The target is a DUF3263 domain-containing protein from Williamsia, or possibly one domain of it. Its site is largely helical, with adjoining loops, and mixes exposed aromatic and aliphatic side chains with acidic ones.

Target sequence: MYASTRIQQHIARWTPDRYDTAMIEFALQWQYFGGGDAAEIFETFGLPERHYFQRLLGWMSADGVPGVDDDARCRITEVCHRRLAA

The binder is an antibody Fv, which starts as: VH: EVQLVESGGGVVQPGGSLRLSCAASGFTLSDHDMHWVRQAPGKGLEWVSVIWRLSTRAYYADSVKGRFSISRDDSKNSLYLQMNSLRTEDTALYYCAKGLKYRIGGLTITYPGMDVWGQGTTVTVSS VL: QSVLTQPPSASGTPGQRVTISCSGSSSNIAIPMVNWYQQLPGTAPKLLIYSAKNRPSGVPDRFSGSKSGTSASLAISGLQSEDEADYYCAAPASPKTFVFGGGTKLTVL

Folding the sequences together gives this model.
């Protein structure tokens, strides 16, 4: 149940300094291809896949990320939930 | 003004090699994904290759993999396509194209697609 | 056979609405990320639509895109003689590769 949480407000604030453009671009490239495998995520960002998807989900929960339309936001959110539940 | 100018096309025998060049002006080429797309006479568009922005990572259509090599020279703001082991079916007009990039609210995002194309350079492979 | 299927031709009269379809033959084609390109005779392609429905600056709003399931459509309303061109859809076939449809030759009668 995600009906209103104050924790998401701290993640939701958009600024250029709060987002990794390369991570957003990677998410867009992979949105219809499973989100990216762990090896490629680690090679590209130096992050374990769980940390990558946690950050990405936090950004998608914000009041919009420039360059990411509603369809992509919904799709990337779905991918993050699937990968984090695994 | 954003411009792409291809050169280096010509007539070559099967099995030969050519190197195509694409000079970019009005933007920093290394900040964008860069593509080659070809069009055989009277035919449709065929995507050939991409080199990712700020990277040497390059990817190819199956029809050219192992024979073609994409590269760029940041100091000359230029893209290249080395074509080896050419076949008659490689005969086409070769375009270079700039990857799509959008800026909204101070954030710039590369998006899949090509927005600016050159006029092309013709490659003819015939005996 | 093209991985992206378009009708080879379409036609209309000035003022009509014309729709051009694009469908993927494989589940690995990211149809929702489809782009549309216009190629006027003897010229380089021009981007009309990206991400299925977004128009870049300078493209008239009579060009629109839509998507449904494994297919996408380009619609041209208020058809004009200068719209006579070849139209291509294109989409990612993997995170790393891109494919074009076979193209649709639009004739304005």
């Amino acid at each position: 149940m995600y009906a209103s949480t104050r924790i998401q407000q701290h993640i939701a604030r958009w600024t250029p300094d709060r987002y990794d453009t390369a991570m957003i671009e990677f998410a867009l490239q992979w949105q219809y291809f499973g989100g990216g495998d762990a090896a490629e995520i680690f090679e590209t960002f130096g992050l374990p896949e769980r940390h990558y998807f946690q950050r990405l989900l936090g950004w998608m929960s914000a009041d919009g990320v420039p360059g990411v339309d509603d369809d992509a936001r919904c799709r990337i959110t779905e991918v993050c939930h699937r990968r984090l539940a695994a | 003004e954003v411009q792409l100018v291809e050169s280096g096309g010509g007539v070559v025998q099967p099995g030969g090699s050519l190197r195509l060049s694409c000079a970019a002006s009005g933007f920093t080429l290394s900040d964008h994904d860069m593509h080659w797309v070809r069009q055989a006479p009277g035919k449709g568009l065929e995507w050939v290759s991409v080199i990712w922005r700020l990277s040497t990572r390059a990817y190819y259509a199956d029809s050219v993999k192992g024979r073609f090599s994409i590269s760029r020279d940041d100091s000359k703001n230029s893209l290249y396509l080395q074509m080896n082991s050419l076949r008659t079916e490689d005969t086409a007009l070769y375009y270079c194209a700039k990857g799509l990039k959008y800026r909204i609210g101070g954030l710039t995002i590369t998006y899949p697609g090509m927005d600016v194309w050159g006029q092309g350079t013709t490659v003819t492979v015939s005996s | 056979q093209s991985v992206l299927t378009q009708p080879p031709s379409a036609s209309g009269t000035p003022g009509q609405r014309v729709t051009i379809s694009c469908s993927g033959s494989s589940s690995n084609i990211a149809i929702p990320m489809v782009n549309w390109y216009q190629q006027l005779p003897g010229t380089a392609p021009k981007l009309l639509i990206y991400s299925a429905k977004n128009r870049p600056s300078g493209v008239p709003d009579r060009f629109s895109g839509s998507k449904s399931g494994t297919s996408a459509s380009l619609a041209i309303s208020g058809l004009q003689s200068e719209d006579e061109a070849d139209y291509y859809c294109a989409a990612p076939a993997s995170p790393k590769t891109f494919v074009f449809g076979g193209g649709t030759k639009l004739t304005v009668l």

Binder residues are marked HC for the heavy chain or LC for the light chain, while unmarked residues belong to the target. Numbering runs sequentially along each chain and follows no antibody scheme. All structures and outcomes here come from computation, and none has been measured.

In the starting complex, CDR-H3 lays HC I104 and HC L107 against P66, HC I109 against I24 and HC Y111 against L28, while HC T110 hydrogen bonds to E25. LC A30, LC P32, LC M33, LC P92 and LC P95 cover the stretch from W30 to F33. Salt bridges join HC R53 to E25, LC K96 to E40, and both LC K53 and LC K67 to D71. Each candidate is built on the current lead and compared with it.

The first candidate pairs HC I104V with LC N54V and is computed to be neutral. In CDR-H3, the shorter valine rests on G67 where isoleucine rested on P66, while LC position 54, in CDR-L2, has no stable contact as either residue. HC I109 moves from I24 to E25, and LC M33 leaves Q31. The packing is rearranged to no evident gain, so the starting design remains the current lead.

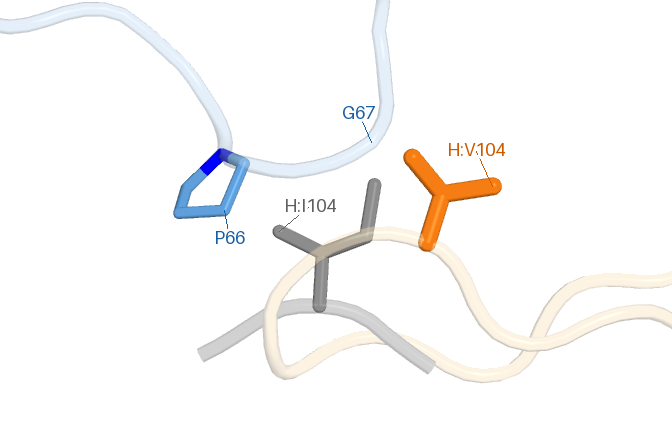
HC I104V beside target P66 and G67, with the old side chain in gray, the new one in orange and target residues in blue. These views use one predicted model apiece and draw its polar contacts as dashes; the text follows the consensus of the predictions, so the two can differ.

LC P32I, in CDR-L1, is predicted to impair binding severely and is dropped. The proline lies against Y32, but the isoleucine variant cannot be placed on the target with confidence, so its contacts are unknown. Proline both restrains a backbone and fits well against an aromatic face, and isoleucine may supply the hydrophobicity without the shape.

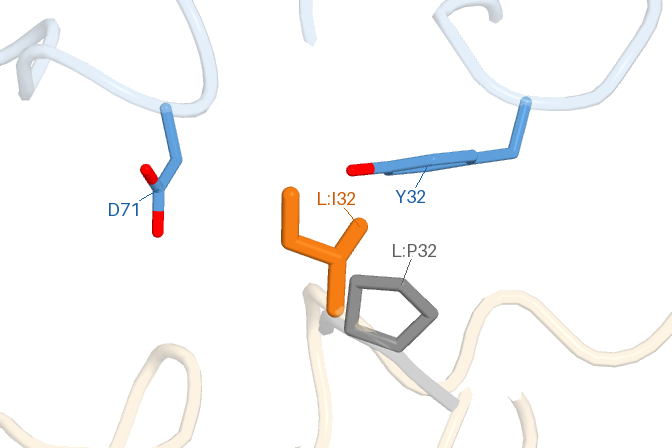
LC P32I laid onto the earlier pose, with target Y32 and D71.

HC L107I, in CDR-H3, is predicted to improve binding, and this candidate becomes the current lead. Leucine and isoleucine both pack against P66, so the contacts do not explain the gain. Moving the branch closer to the backbone may steady the loop or give a snugger nonpolar fit.

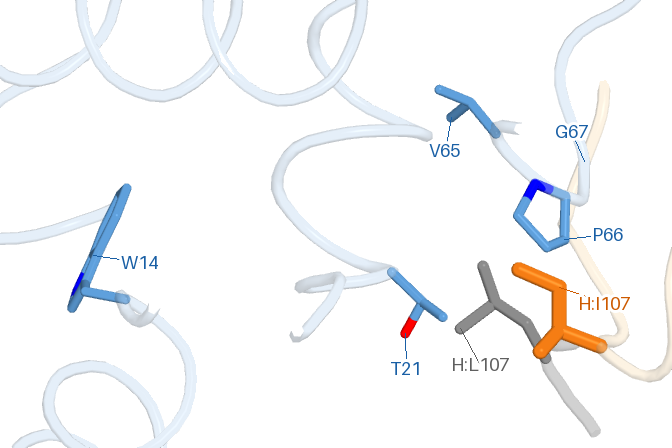
HC L107I with target W14, T21, V65, P66 and G67.

For HC G105K, in the same loop, the computed effect is neutral. Glycine and lysine alike only graze P66, and the added charge finds no acidic partner. The position appears to have room for a long side chain but no use for this one, and the glycine stays.

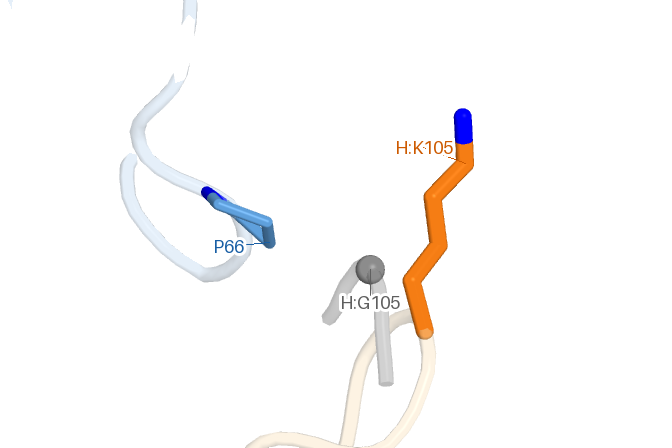
HC G105K next to target P66.

The next mutation, HC T110N in CDR-H3, is computed to be favorable and is carried forward. Like threonine, asparagine packs against E25 and hydrogen bonds to it through both backbone and side chain, an amide being a natural donor to a carboxylate.

The larger change is in the pose. In CDR-H2, HC W52 gains W30 and HC L54 gains A22. Against that, HC I104 and HC I107 leave P66, HC R57 loses a salt bridge to E40, and HC D33 comes close to the like charge of E25. The benefit plausibly comes from holding E25 with a geometry that lets the heavy chain settle differently.

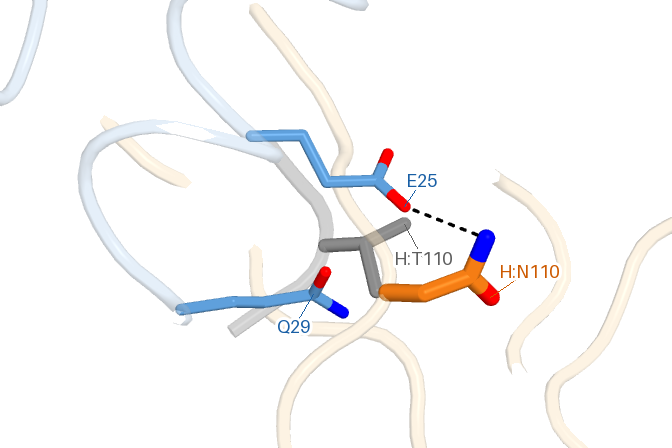
HC T110N with target E25 and Q29.

Two residues along, HC P112H is computed to be strongly unfavorable and is not kept. Histidine packs on Q29 just as proline does, but the surroundings change: HC L54 loses A22 and its backbone hydrogen bond to T44, while HC I107 picks up I24. Since the local contact survives, the cost may lie in giving up proline's restraint on CDR-H3.

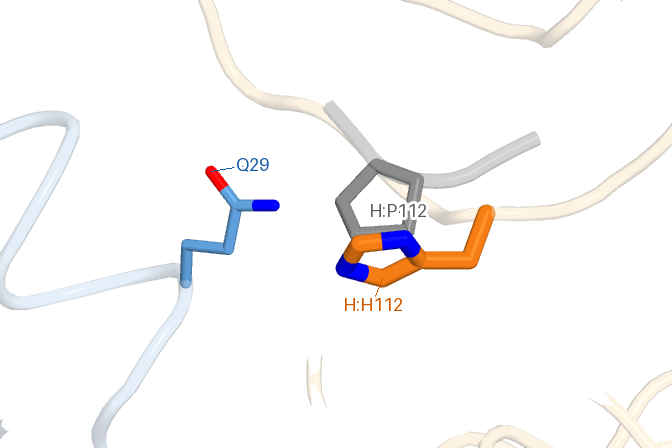
HC P112H against target Q29.

LC A93L, in CDR-L3, is predicted to impair binding, leaving the current lead unchanged. Alanine only skims F33, and the larger leucine does no more. Across the interface, HC L54, HC S55 and HC T56 lose hydrogen bonds to T44, E40 and E43, respectively, although HC R57 regains E40. The extra bulk seems to disturb the fit without adding useful packing.

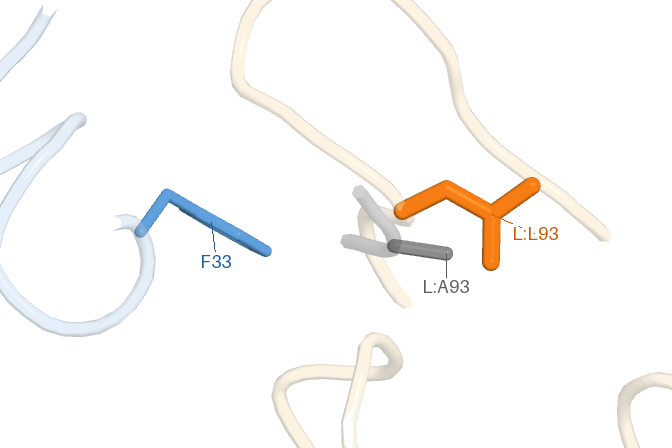
LC A93L near target F33.

Combining HC K101T with LC A93L is computed to be strongly unfavorable, and the pair is set aside. HC position 101, in CDR-H3, makes no lasting contact as lysine or threonine, and the leucine again just brushes F33. The CDR-H2 hydrogen bonds to T44 and E40 are lost here too. The penalty exceeds that of LC A93L alone, so HC K101T may add to it in this setting, though it is not tested by itself.

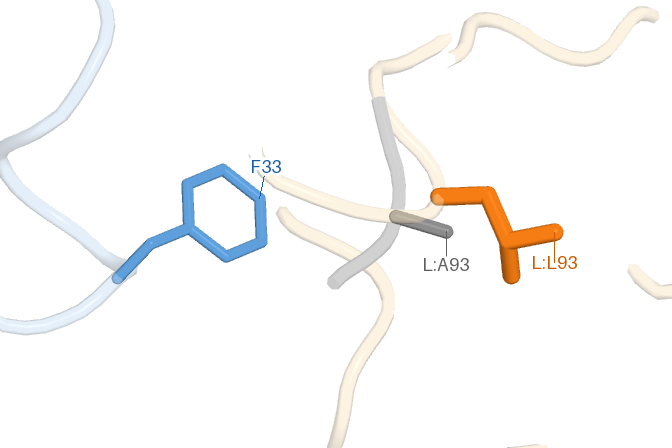
LC A93L, one mutation of the pair, near target F33.

HC K101T together with HC I104E is predicted to improve binding, and both mutations enter the current lead. HC position 101 still has no steady partner. At HC position 104, an isoleucine lying on G67 gives way to a glutamate that scarcely reaches P66 and is presumably comfortable in solvent.

The pose shifts, so that HC R57 forms a salt bridge with E40 and a hydrogen bond with T44, HC W52 trades W30 for Q29, and HC D33 moves clear of E25. Better charge pairing could account for the gain, even though the binder becomes more negative against an acidic site. Neither mutation can be credited alone.

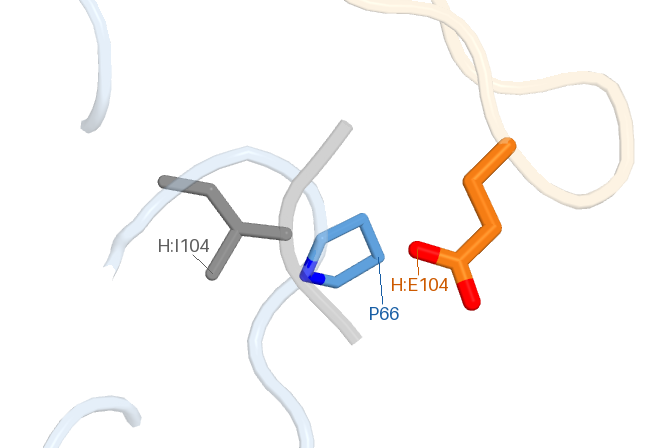
HC I104E near target P66, with the old binder laid onto the new pose.

A candidate carrying LC P32L and LC P95W is predicted to impair binding severely and is discarded. Leucine keeps the contact with Y32, and in CDR-L3 tryptophan keeps W30 and F33 while extending to G36 and D37. Yet the pose moves, separating HC R57 from T44 and HC Y102 from P66. Covering more surface may not make up for removing rigid loop residues. The two effects cannot be separated, although the result agrees with that of LC P32I.

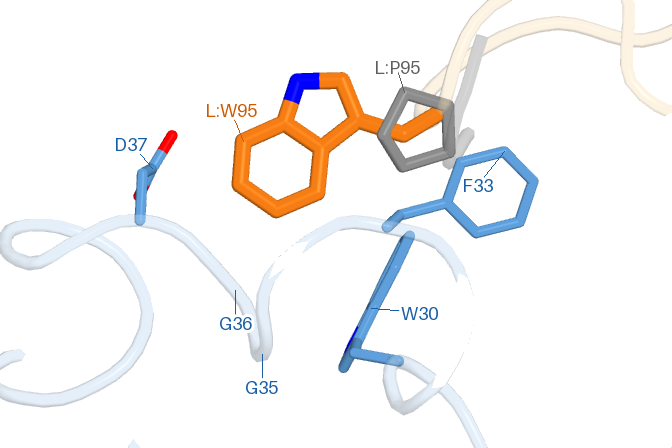
LC P95W with target W30, F33, G36 and D37, the old binder laid onto the new pose.

On this newer background, HC P112H is computed to be strongly unfavorable, so the proline stays. This time histidine loses the Q29 contact and has no steady replacement. The binder shifts, HC Y102 comes off P66 and G67, and HC I107 meets T21 and I24 as HC I109 leaves T21. That pattern suggests CDR-H3 sits differently without its proline.

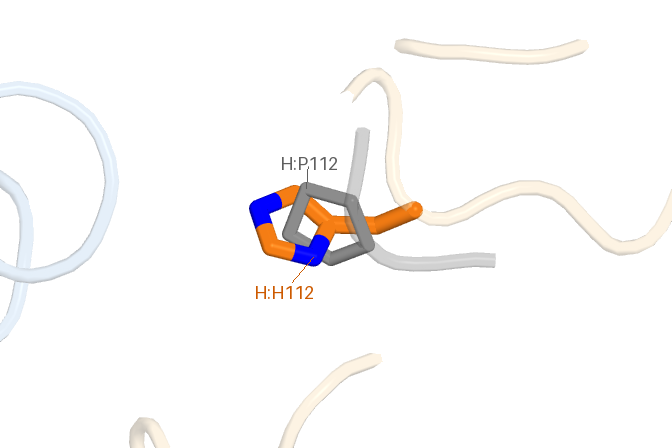
HC P112H, with the old binder laid onto the new pose and no target residue close enough to draw.

Applied alone to the current lead, LC A93L is predicted to impair binding severely and is not adopted. The alanine sits at the edge of F33, whereas the leucine variant yields no reliable pose. There are therefore no new contacts to interpret.

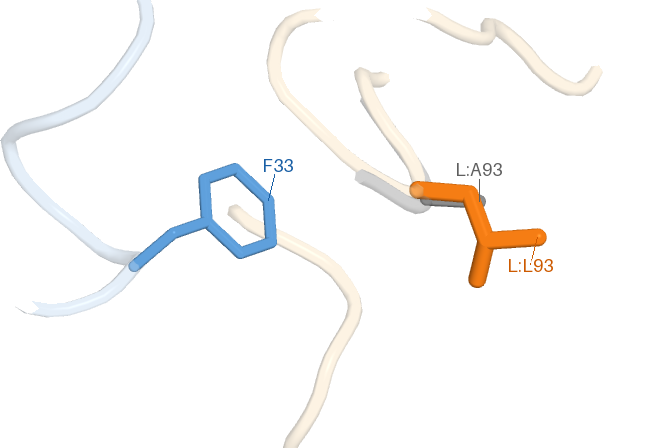
LC A93L laid onto the earlier pose, near target F33.

HC Y111T, in CDR-H3, is computed to be unfavorable, and the tyrosine is retained. Tyrosine packs against L28 and G67 and hydrogen bonds to the G67 backbone, linking a target helix to a target loop. Threonine also has a hydroxyl but is probably too short, and it makes no stable contact. In the shifted pose HC L54 gains E25 and F26, which apparently does not compensate.

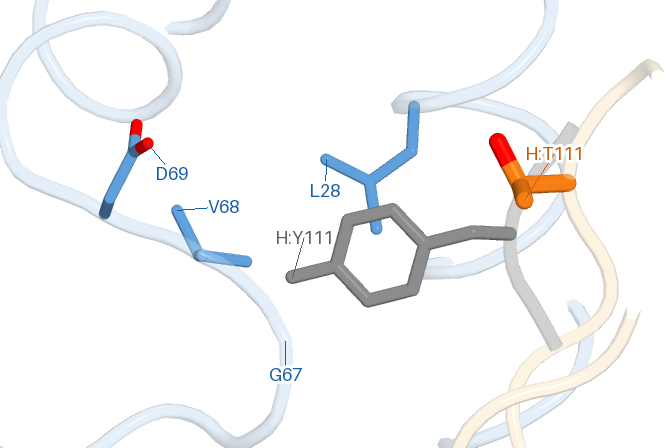
HC Y111T with target L28, G67, V68 and D69.

In CDR-H1, HC H32N is predicted to improve binding and joins the current lead. Neither histidine nor asparagine has a steady target contact, so the effect is probably indirect, perhaps through the seating of neighboring loops. LC P95 gains a backbone hydrogen bond to Q29 and LC K96 now packs on W30, while HC R57 gives up its hydrogen bond to T44.

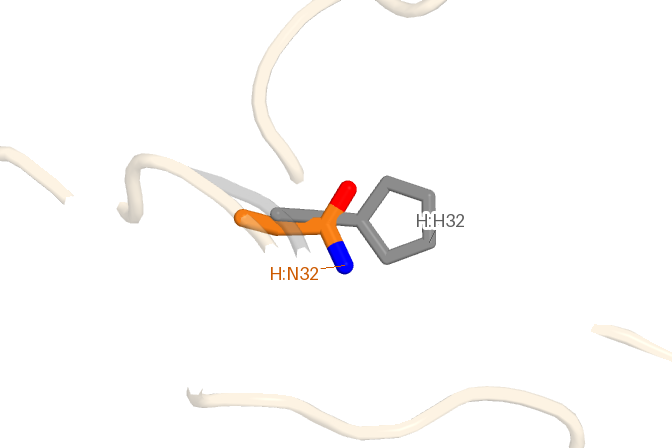
HC H32N, with no target residue close enough to draw.

With that asparagine in place, HC P112H is computed to be strongly unfavorable and is left out. Histidine makes only glancing contact with Q29, the pose shifts, and HC N110 loses its backbone hydrogen bond to E25. Across these backgrounds the penalty is large whether histidine packs on Q29 or not, which points to loop shape as the likelier cause.

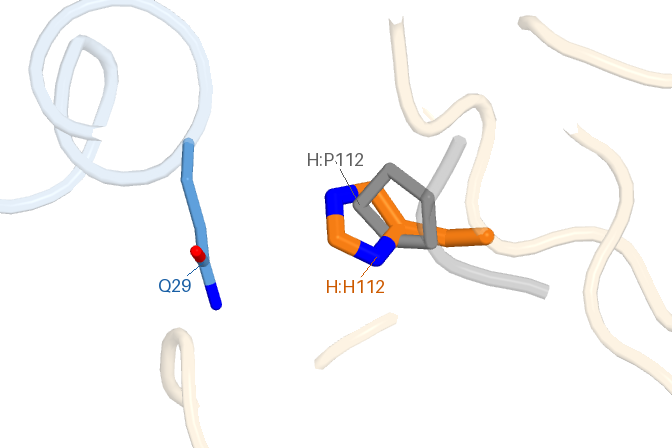
HC P112H near target Q29, with the old binder laid onto the new pose.

LC A93L on the same background is predicted to impair binding, and the alanine remains. Leucine comes no nearer to real packing on F33, and nearby LC P95 loses its backbone hydrogen bond to Q29. As before, the larger side chain appears to unsettle other contacts while contributing little itself.

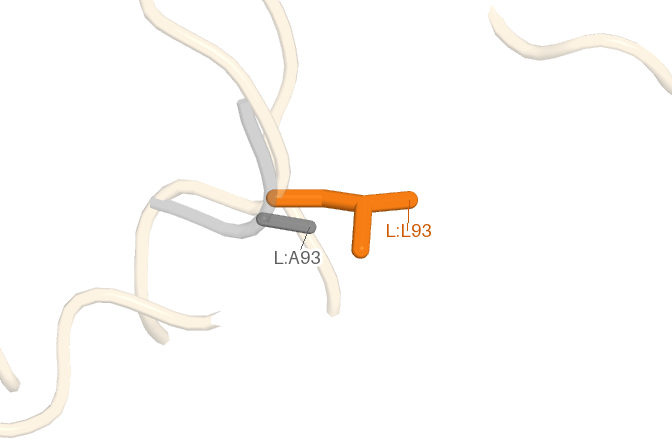
LC A93L, with no target residue close enough to draw.

The best design overall carries HC H32N, HC K101T, HC I104E, HC L107I and HC T110N, with the light chain unchanged. It is predicted to bind far better than the start, although confidence in its modelled interface is only moderate.

Final sequence: VH: EVQLVESGGGVVQPGGSLRLSCAASGFTLSDNDMHWVRQAPGKGLEWVSVIWRLSTRAYYADSVKGRFSISRDDSKNSLYLQMNSLRTEDTALYYCAKGLTYREGGITINYPGMDVWGQGTTVTVSS VL: QSVLTQPPSASGTPGQRVTISCSGSSSNIAIPMVNWYQQLPGTAPKLLIYSAKNRPSGVPDRFSGSKSGTSASLAISGLQSEDEADYYCAAPASPKTFVFGGGTKLTVL

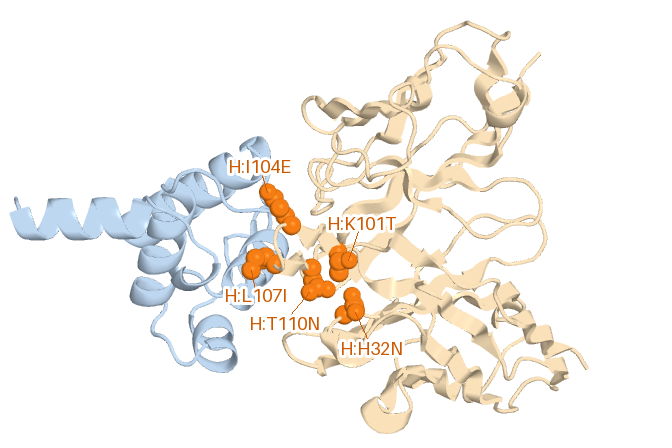
The final complex, with the target in pale blue, the binder in pale orange and the side chains that differ from the start as orange spheres.

For this target, the predictions favor a CDR-H3 that lies along the helix bearing E25. They prefer asparagine to threonine at HC 110 for holding E25, a long aromatic with a hydroxyl at HC 111 for L28 and G67, and proline at HC 112 against Q29. Isoleucine suits HC 107, which ends up on W14 and P16, while HC I109 covers T21 and I24, HC Y102 covers P66 and G67, and HC L54 covers A22 and F26. Away from direct contact, asparagine is favored at HC 32, and HC T101 and HC E104 are supported only as a pair.

The aromatic patch of W30, Y32 and F33 is best met, among the variants tried, by the compact LC A30, LC P32, LC P92 and LC P95. Basic side chains answer the surrounding acids in the final model: HC R53 with E25, HC R57 with E43, LC K96 with E40, and LC K53 and LC K67 with D71. These are not mutated, so their importance is inferred from contacts alone.

The predictions argue against swapping the tested interface prolines for bulkier residues, enlarging LC A93 or shortening HC Y111. They favor keeping the loops' shape and making modest changes that help the binder settle onto the site.